# Reshaping a nanobody against a phage head closure protein

The target was a phage head closure protein from Massilia, possibly just one domain of it.

Target sequence: MMDEKVTFQTPSAGKDSAGQVVGGWTSLDPVWADARFPTGAEVVRGGLTVATKRASFRVRARADVDTTMRLLHNGEAYDIQAVLPDSKDRRFMFVVCESAK

Starting nanobody, numbered sequentially along the chain: QVKLEESGGGLVQAGRSLRLSCAASEHLDSVDYMGWFRQAPGKERESVAVINWSGSWTSYADSVKGRFTISRDNAKKTLYLQMNSLKPEDTAVYYCAAIIFSDGFGISWGQGTQVTVSS

Computed backbone of the complex, before any changes:
Amino acid sequence: MMDEKVTFQTPSAGKDSAGQVVGGWTSLDPVWADARFPTGAEVVRGGLTVATKRASFRVRARADVDTTMRLLHNGEAYDIQAVLPDSKDRRFMFVVCESAK
Amino acid sequence: QVKLEESGGGLVQAGRSLRLSCAASEHLDSVDYMGWFRQAPGKERESVAVINWSGSWTSYADSVKGRFTISRDNAKKTLYLQMNSLKPEDTAVYYCAAIIFSDGFGISWGQGTQVTVSS
């Protein structure tokens, strides 16, 4: 069910060598998505305490979303890890996301 | 959950090649996509290469296009990353991932294998 509103954002001036955004974020128009979250808690790696939330957002297929972008959902920012076609219905795609919360 | 184990990492001189392998504990035909991701110290994890179950669709980060090739062998339950013309910028921990959409969303990660490219 595509009942979740999401907003894709692109880096306004790209990212630095550490992957940090330079010049802020530019929002695209909001779209509807089918949001899905896996069960279970995120495991902390490397001794740092980081709560990481994973999600998949199924949206209509579009060519202007890539892994340099992020996604806003319910006030939460997600880094885009992969943009993958829906092989069962190529009118749609999956946006695989991770947040640092 | 698919259990994943990476291998093939190591120390290598710039300009040379490595081949990474990722062994899966169960049949890969239940997995919609597999991919390689990498994380260098102090940097965010980034997508390197992704492949669908048949191998008919692939996607690569711009930084590795023309140098890296992803492939999978479903009979051997193995995902590969051939890394040619390695650069010091490729130094990172490389992670294998398996992604399932068919019955809800699931993603599994391996423990990672270190690749270090010296000049």

All structures and binding effects described here were computed, and none was measured.

## CDR2, CDR3 and the target's strands

The first step, Val50→Ile + Phe105→Thr, was made on the starting design, the initial reference. In CDR2, Val50 rested against the target's Leu84, while Phe105 in CDR3 spread across target residues Arg36, Pro38, Arg54, Ala55, Ser56 and Val96. Predicted affinity fell. Ile50 still met Leu84, but Thr105 only grazed Pro38 and Arg54. Other CDR3 residues gained backbone hydrogen bonds to both arginines, which probably could not make up for losing the broad ring.

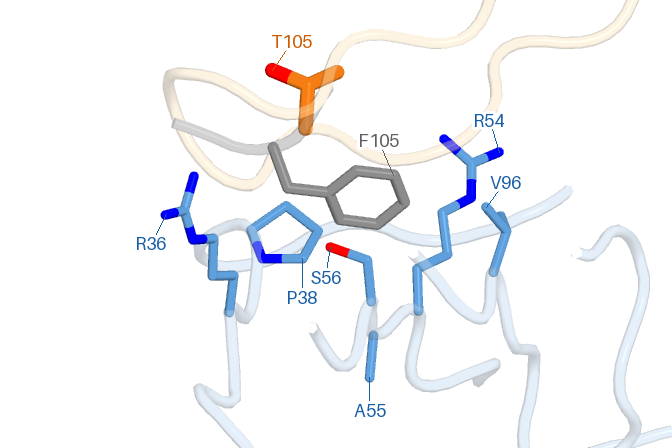
Phe105→Thr, with the old side chain in gray, the new one in orange and target residues including Arg36, Pro38 and Arg54 in blue. The close-ups each come from a single predicted structure, whose polar contacts are dashed; the text goes by what most predictions agree on, which may be fewer bonds.

## Tyr33 and the Leu84–Pro85 patch

Next came Tyr33→Met + Val50→Met + Trp57→Leu. All three original residues touched the target's Leu84. Tyr33 in CDR1 and Trp57 in CDR2 also covered Pro85, with Tyr33 hydrogen-bonding to its backbone. The result was a large predicted loss, with no reliable binding arrangement. Flexible aliphatic chains may be poor substitutes for rings, which stack well against proline.

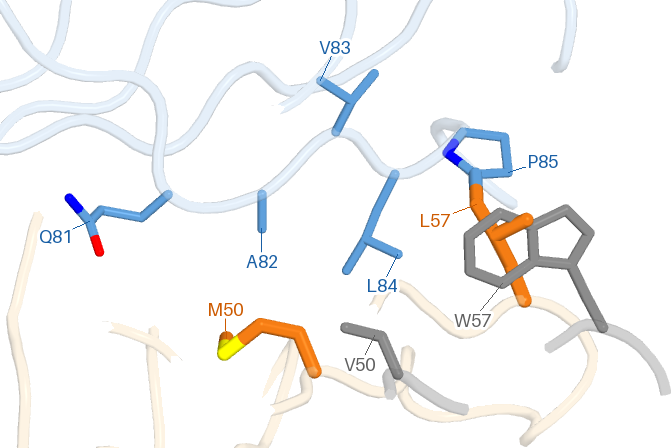
Trp57→Leu and Val50→Met beside target residues Gln81 through Pro85.

Tyr33→Arg + Ile107→Leu altered the same tyrosine, along with a CDR3 residue that just brushed the target's Arg54 and Val96. This pair came out far behind in the prediction, and its placement was uncertain. A charged chain on a nonpolar patch was one plausible cause.

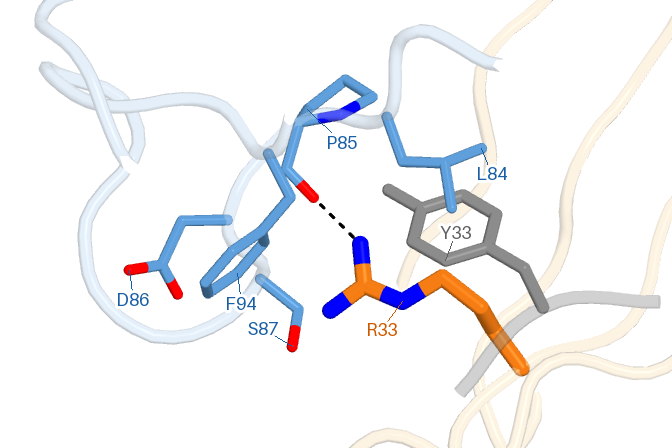
Tyr33→Arg near the target's Leu84, Pro85 and Asp86.

Tyr33→Leu + Gly104→Trp replaced the ring over Pro85 and a glycine in faint contact with the target's Arg36. The modelled interface deteriorated sharply, leaving no trustworthy structure to inspect. The missing tyrosine, the added bulk in CDR3 or both could have been responsible.

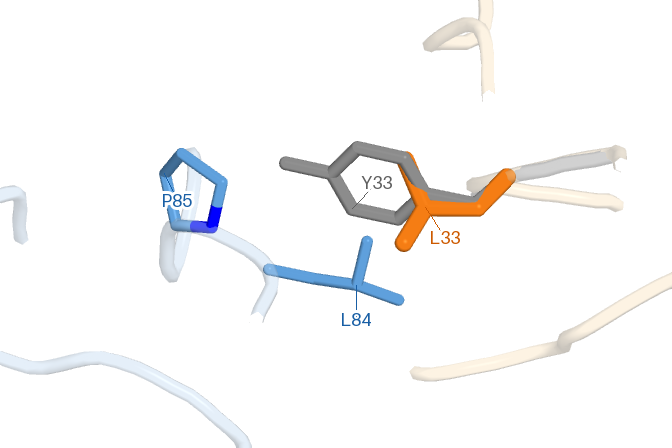
Tyr33→Leu, laid onto the earlier design's pose, with target Leu84 and Pro85.

## CDR3 beside Arg54, Phe94 and Val96

Ile107→Leu was then tested alone, at the spot where isoleucine skimmed the target's Arg54 and Val96. Predicted affinity rose, and this became the reference. Leu107 packed against target Arg54 and Glu98 and formed a backbone hydrogen bond to Arg54. The binder's Trp109 also gained packing and a hydrogen bond with Glu98. Moving the side chain's branch point away from the backbone may have let this stretch settle closer. The result also pointed to Arg33 as the likely problem in the earlier pair.

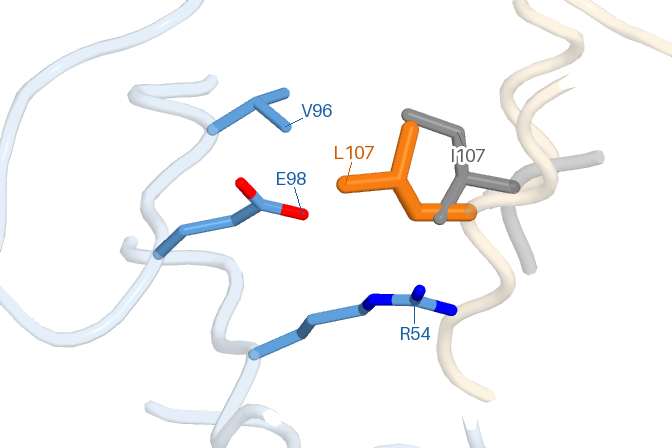
Ile107→Leu with the target's Arg54, Val96 and Glu98.

Tyr33→Lys + Phe101→Leu + Leu107→Val involved the tyrosine on Leu84, the leucine on Arg54 and a CDR3 phenylalanine lying against target Leu84, Phe94 and Val96. Together they were expected to hurt badly, and no convincing complex emerged. Lysine removed the ring at 33 and valine restored branching next to the backbone at 107, but their effects could not be separated from that of Leu101.

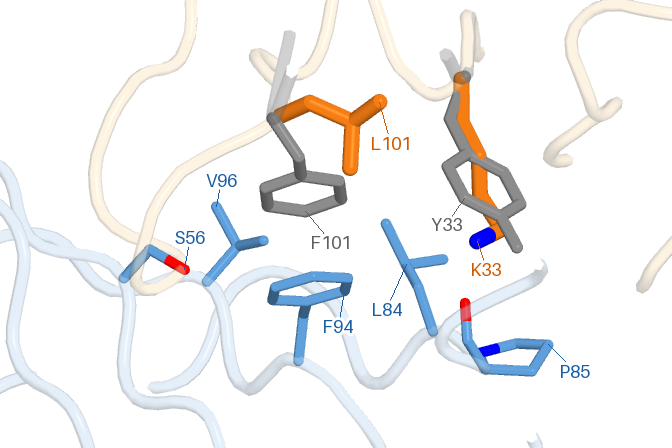
Phe101→Leu and Tyr33→Lys, overlaid on the earlier pose, with target Leu84, Pro85, Phe94 and Val96.

In Ile99→Ser + Phe101→His, both outgoing residues touched the target's Leu84, and Phe101 also reached Phe94 and Val96. Predicted affinity dropped steeply, with no dependable fit. Polar side chains would probably shed water here without finding partners to repay the cost.

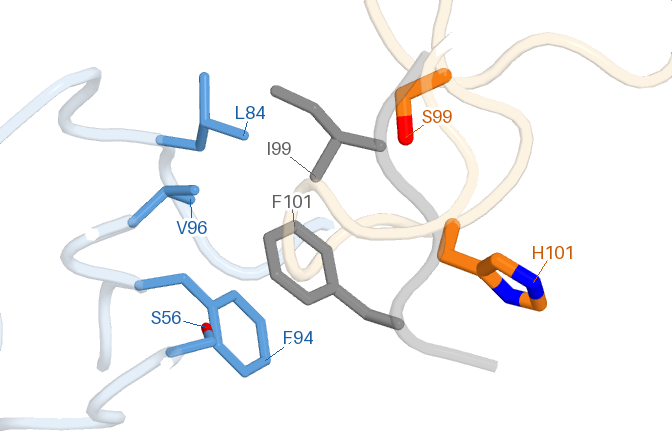
Phe101→His and Ile99→Ser facing target Leu84, Phe94 and Val96.

Tyr33→Phe + Ile99→Leu + Phe105→Ile changed two residues on the target's Leu84, plus the ring spanning Arg36 to Val96. The prediction was about level, and the reference stayed. The nanobody sat differently, however: Phe33 lay on Leu84 and Pro85, Leu99 on Phe94 and Val96, and Ile105 on target Glu42. Keeping a six-membered ring at 33 may have preserved an anchor, but the tie did not show that these changes were harmless in the original orientation.

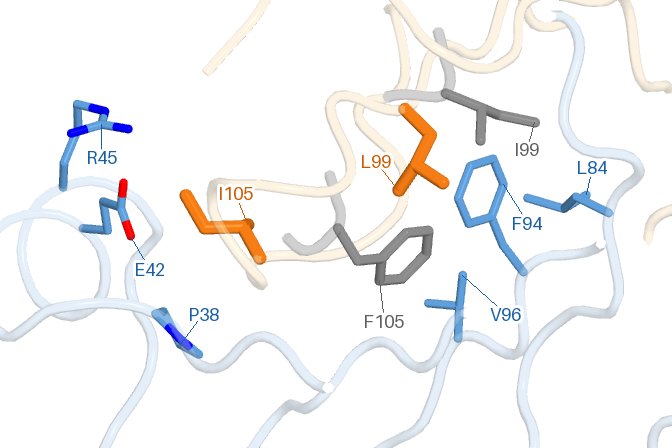
Phe105→Ile and Ile99→Leu, with the old binder laid onto the new pose, near target Glu42, Leu84, Phe94 and Val96.

Gly104→Leu targeted only the glycine grazing the target's Arg36. It brought a large predicted loss and no well-defined complex. The loop may need glycine's backbone freedom or lack room for a bulky side chain, and either explanation would also fit the earlier tryptophan variant.

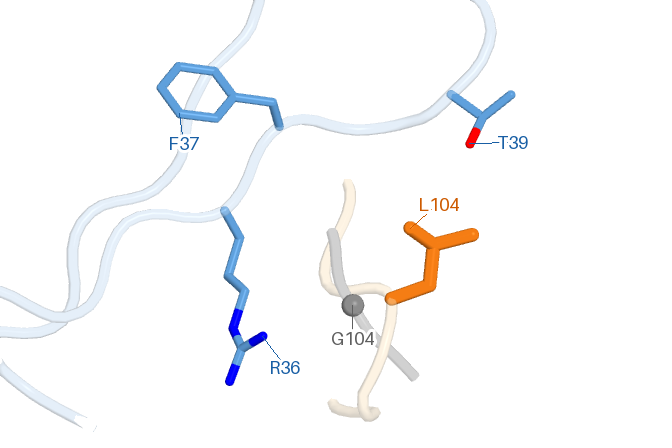
Gly104→Leu near the target's Arg36, Phe37 and Thr39.

## CDR2 and the rim near Ser87

Asn52→Phe + Phe101→Leu + Gly106→Ser combined two positions lacking steady target contact, 52 and 106, with the ring on target Leu84, Phe94 and Val96. The trio came out ahead in the prediction and was adopted as the reference. Phe52 reached the target's Ser87, Leu101 retained only Phe94, and Ser106 made no lasting contact. The added packing at the rim may have contributed, though no single change could be credited.

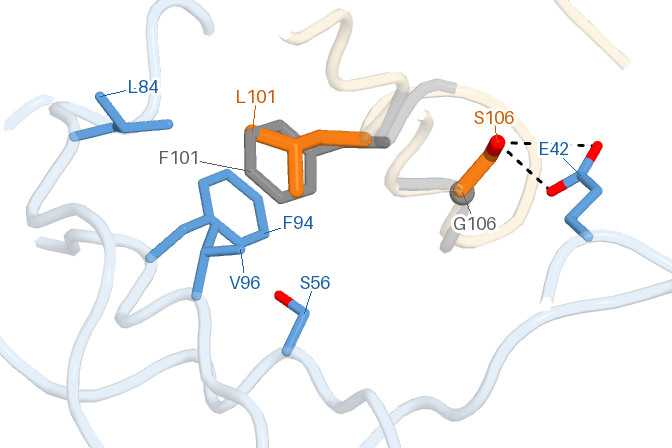
Phe101→Leu and Gly106→Ser with target residues including Glu42, Leu84, Phe94 and Val96.

Trp53→Lys + Ser54→Asp changed two CDR2 residues that had no consistent contact with the target. The modelled interface improved, and both changes were carried into the reference. Neither new residue engaged the target, although the binder's framework Glu44 now packed against target Gly19. The contacts did not readily explain the gain.

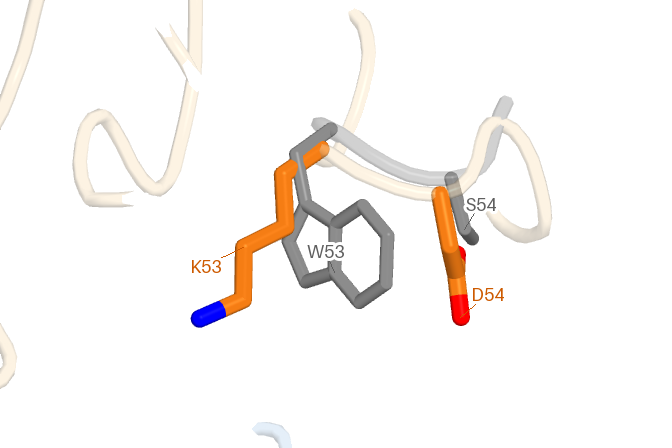
Trp53→Lys and Ser54→Asp, with no target residue close enough to be drawn.

## The central contacts and their neighbors

Phe105→Tyr + Leu107→Pro addressed the two residues sharing the target's Arg54. By now Phe105 also touched target Phe37. Predicted affinity plunged, and the nanobody found no credible position. Proline has no backbone NH and restricts the chain's shape, so it could have disrupted the pairing with Arg54. Tyrosine's hydroxyl might also have fitted poorly.

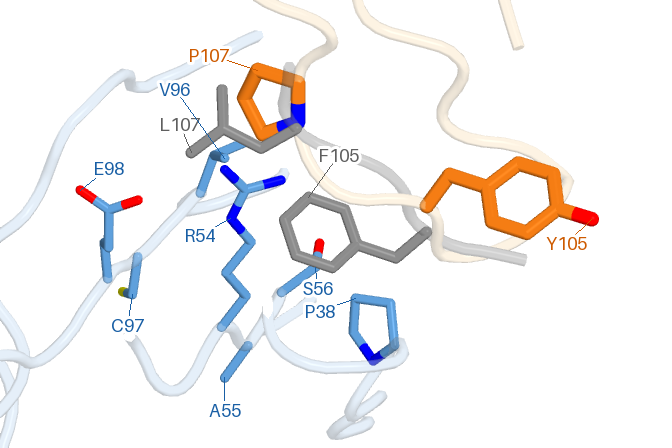
Phe105→Tyr and Leu107→Pro with target residues including Pro38, Arg54, Val96 and Glu98.

Tyr33→Leu + Phe52→Asn + Ile99→Tyr replaced the binder's contacts with target Leu84 and Pro85, with Ser87, and with Leu84 and Val96, respectively. The variant finished far behind in the prediction, without a reliable structure. Asn52 had been workable in earlier designs, so losing the ring at 33 or crowding position 99 seemed likelier causes.

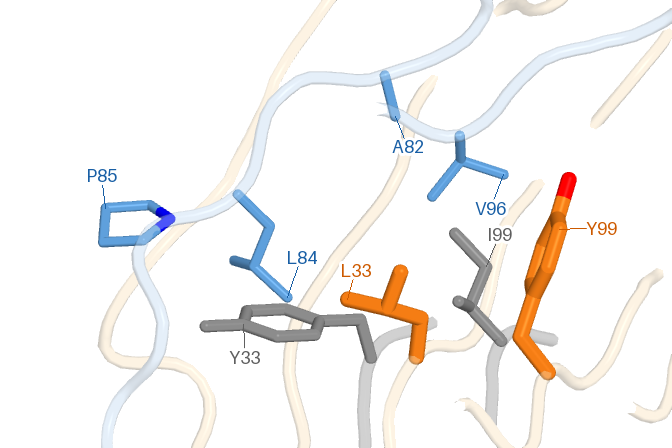
Tyr33→Leu and Ile99→Tyr around target Ala82, Leu84, Pro85 and Val96.

Tyr33→His + Phe52→Tyr + Phe105→Tyr exchanged the rings on the target's Pro85, Ser87 and Arg36–Val96 surface for other aromatics. A heavy predicted loss followed, and the binding geometry was unresolved. Aromatic character alone was apparently insufficient, perhaps because each replacement brought new polar atoms to a packing site.

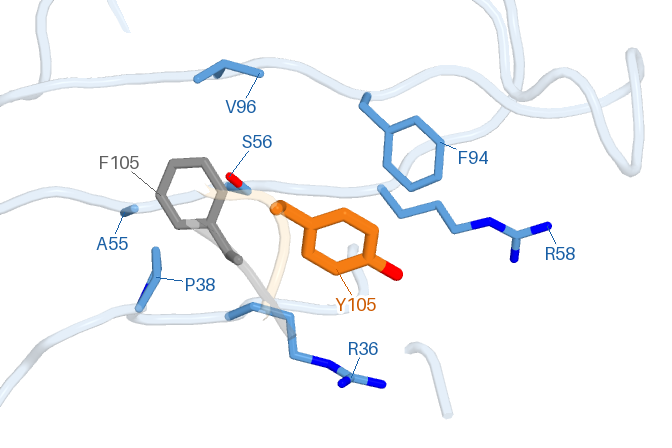
Phe105→Tyr among target residues including Arg36, Pro38, Ser56 and Arg58.

Ile99→Leu + Leu101→Glu + Phe105→Gly reworked the CDR3 residues on target Leu84 and Val96, on Phe94, and across the surface around Arg54. The modelled interface deteriorated greatly, and the nanobody shifted. Leu99 kept the same partners. Glu101 still touched Phe94 and hydrogen-bonded to target Ser87, but sat near the like-charged Asp86. Gly105 scarcely reached Ser56 and Val96, and Leu107 traded its packing on Arg54 for Val96. Lost packing and charge repulsion probably outweighed the new hydrogen bonds.

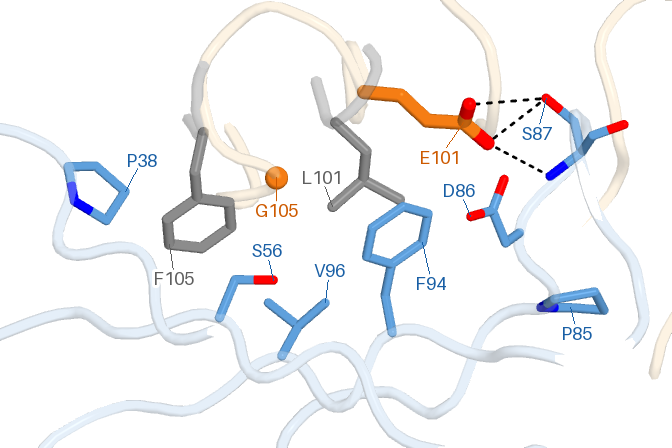
Phe105→Gly and Leu101→Glu with target residues including Ser56, Asp86, Ser87 and Phe94.

Tyr33→His + Trp57→Phe changed both rings lying on the target's Leu84 and Pro85. The pair was expected to hurt severely and gave no clear docking arrangement. Smaller rings may have left too much of this patch uncovered.

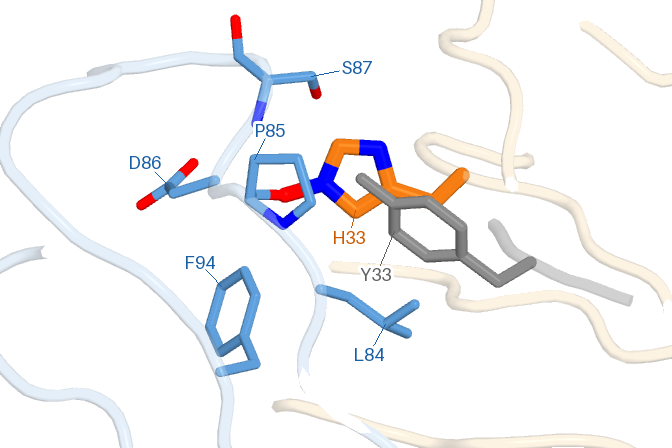
Tyr33→His near target Leu84, Pro85 and Asp86.

Phe52→Val + Leu101→Ile altered the residues touching the target's Ser87 and Phe94. Predicted affinity fell a long way. Val52 hardly reached Ser87, and the binder's Tyr33 lost its packing on Pro85, although Ile101 held Phe94 and gained a backbone hydrogen bond to target Arg36. Looser packing around Pro85 and Ser87 may have contributed, but the contact differences looked modest for such a drop.

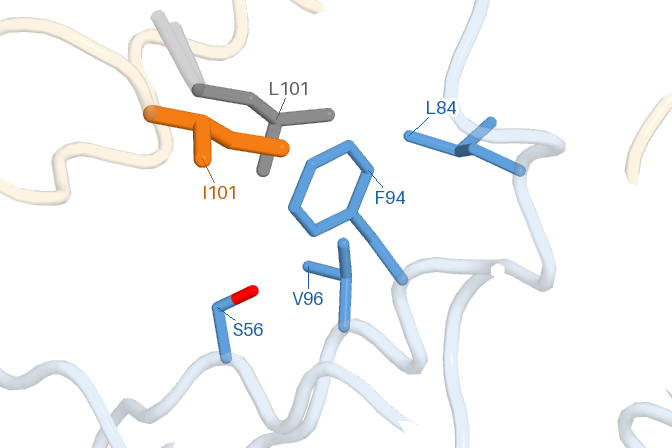
Leu101→Ile with target Ser56, Leu84, Phe94 and Val96.

Val50→Ala + Ile99→Thr trimmed a valine now only brushing the target's Leu84 and an isoleucine packed on Leu84 and Val96. The predicted loss was large, and the complex could not be placed with confidence. As with Ser99, a smaller, polar residue probably suited this hydrophobic site poorly, though Ala50 may have shared the blame.

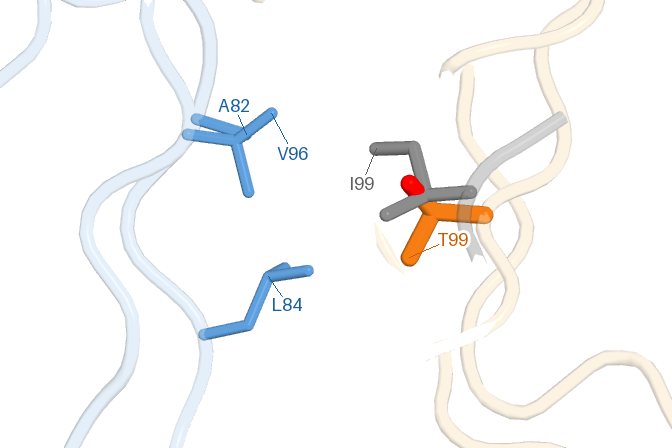
Ile99→Thr beside target Ala82, Leu84 and Val96.

Phe105→Leu + Leu107→Val shortened the two side chains packed on the target's Arg54, the first of which also spanned Arg36, Pro38 and Val96. The design fell far behind in the prediction, with no settled orientation. Leucine likely covered less surface than the ring, and valine may have hindered the backbone's approach at 107.

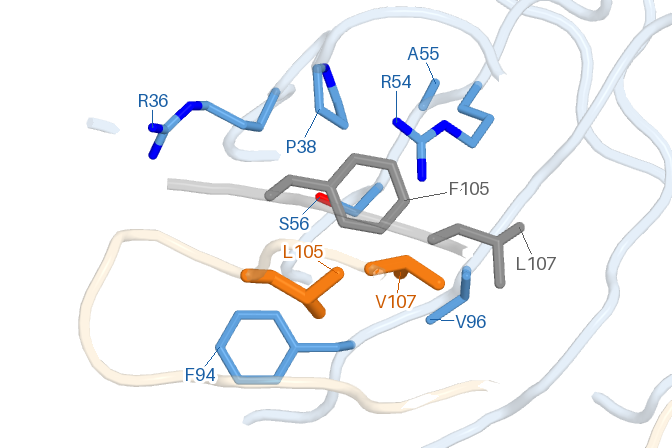
Phe105→Leu and Leu107→Val with target residues including Arg36, Pro38, Arg54 and Val96.

## The whole interface

The best design carried Asn52→Phe + Trp53→Lys + Ser54→Asp + Phe101→Leu + Gly106→Ser + Ile107→Leu. It came out far ahead of the starting nanobody in the prediction, with a confidently modelled interface.

Final sequence: QVKLEESGGGLVQAGRSLRLSCAASEHLDSVDYMGWFRQAPGKERESVAVIFKDGSWTSYADSVKGRFTISRDNAKKTLYLQMNSLKPEDTAVYYCAAIILSDGFSLSWGQGTQVTVSS

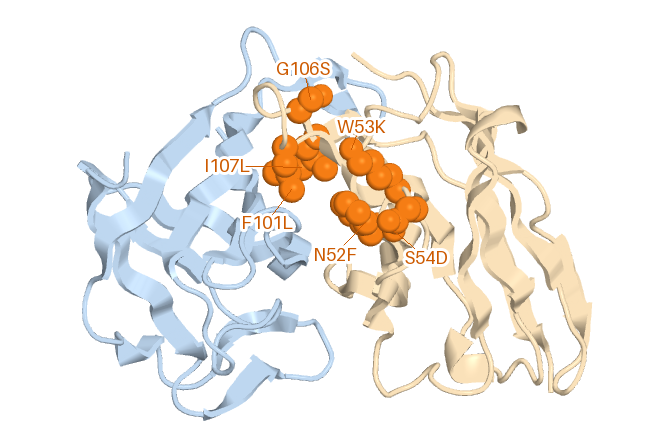
The final complex, with the target in pale blue, the binder in pale orange and the side chains that differ from the start as orange spheres.

The predictions favored covering the target's Leu84 and Pro85 with large aromatics: the binder's Tyr33, with its hydrogen bond to the Pro85 backbone, and Trp57. Against target Leu84, Phe94 and Val96 they favored hydrophobic residues, Ile99 and either Leu or Phe at 101. Phe105 covered the broad surface around target Arg36, Pro38 and Arg54, while Leu107, the only change to yield a predicted gain on its own, held Arg54 through packing and a backbone hydrogen bond.

At the edges, the favored design placed Phe52 on target Ser87. Its framework added salt bridges from Glu44 to target Lys15 and from Arg45 to target Glu98. Framework Phe37 and Trp109 packed on target Gln81, and Trp109 hydrogen-bonded to Glu98, though none of these framework residues was varied.

The predictions argued most directly against bulk at Gly104. With less certainty, because the changes came in groups, they also disfavored nonaromatic residues or histidine at 33, polar residues at 99 and 101, replacing Phe105, and valine or proline at 107. Overall, they favored close nonpolar packing across the target's strands, with charged contacts kept to the rim.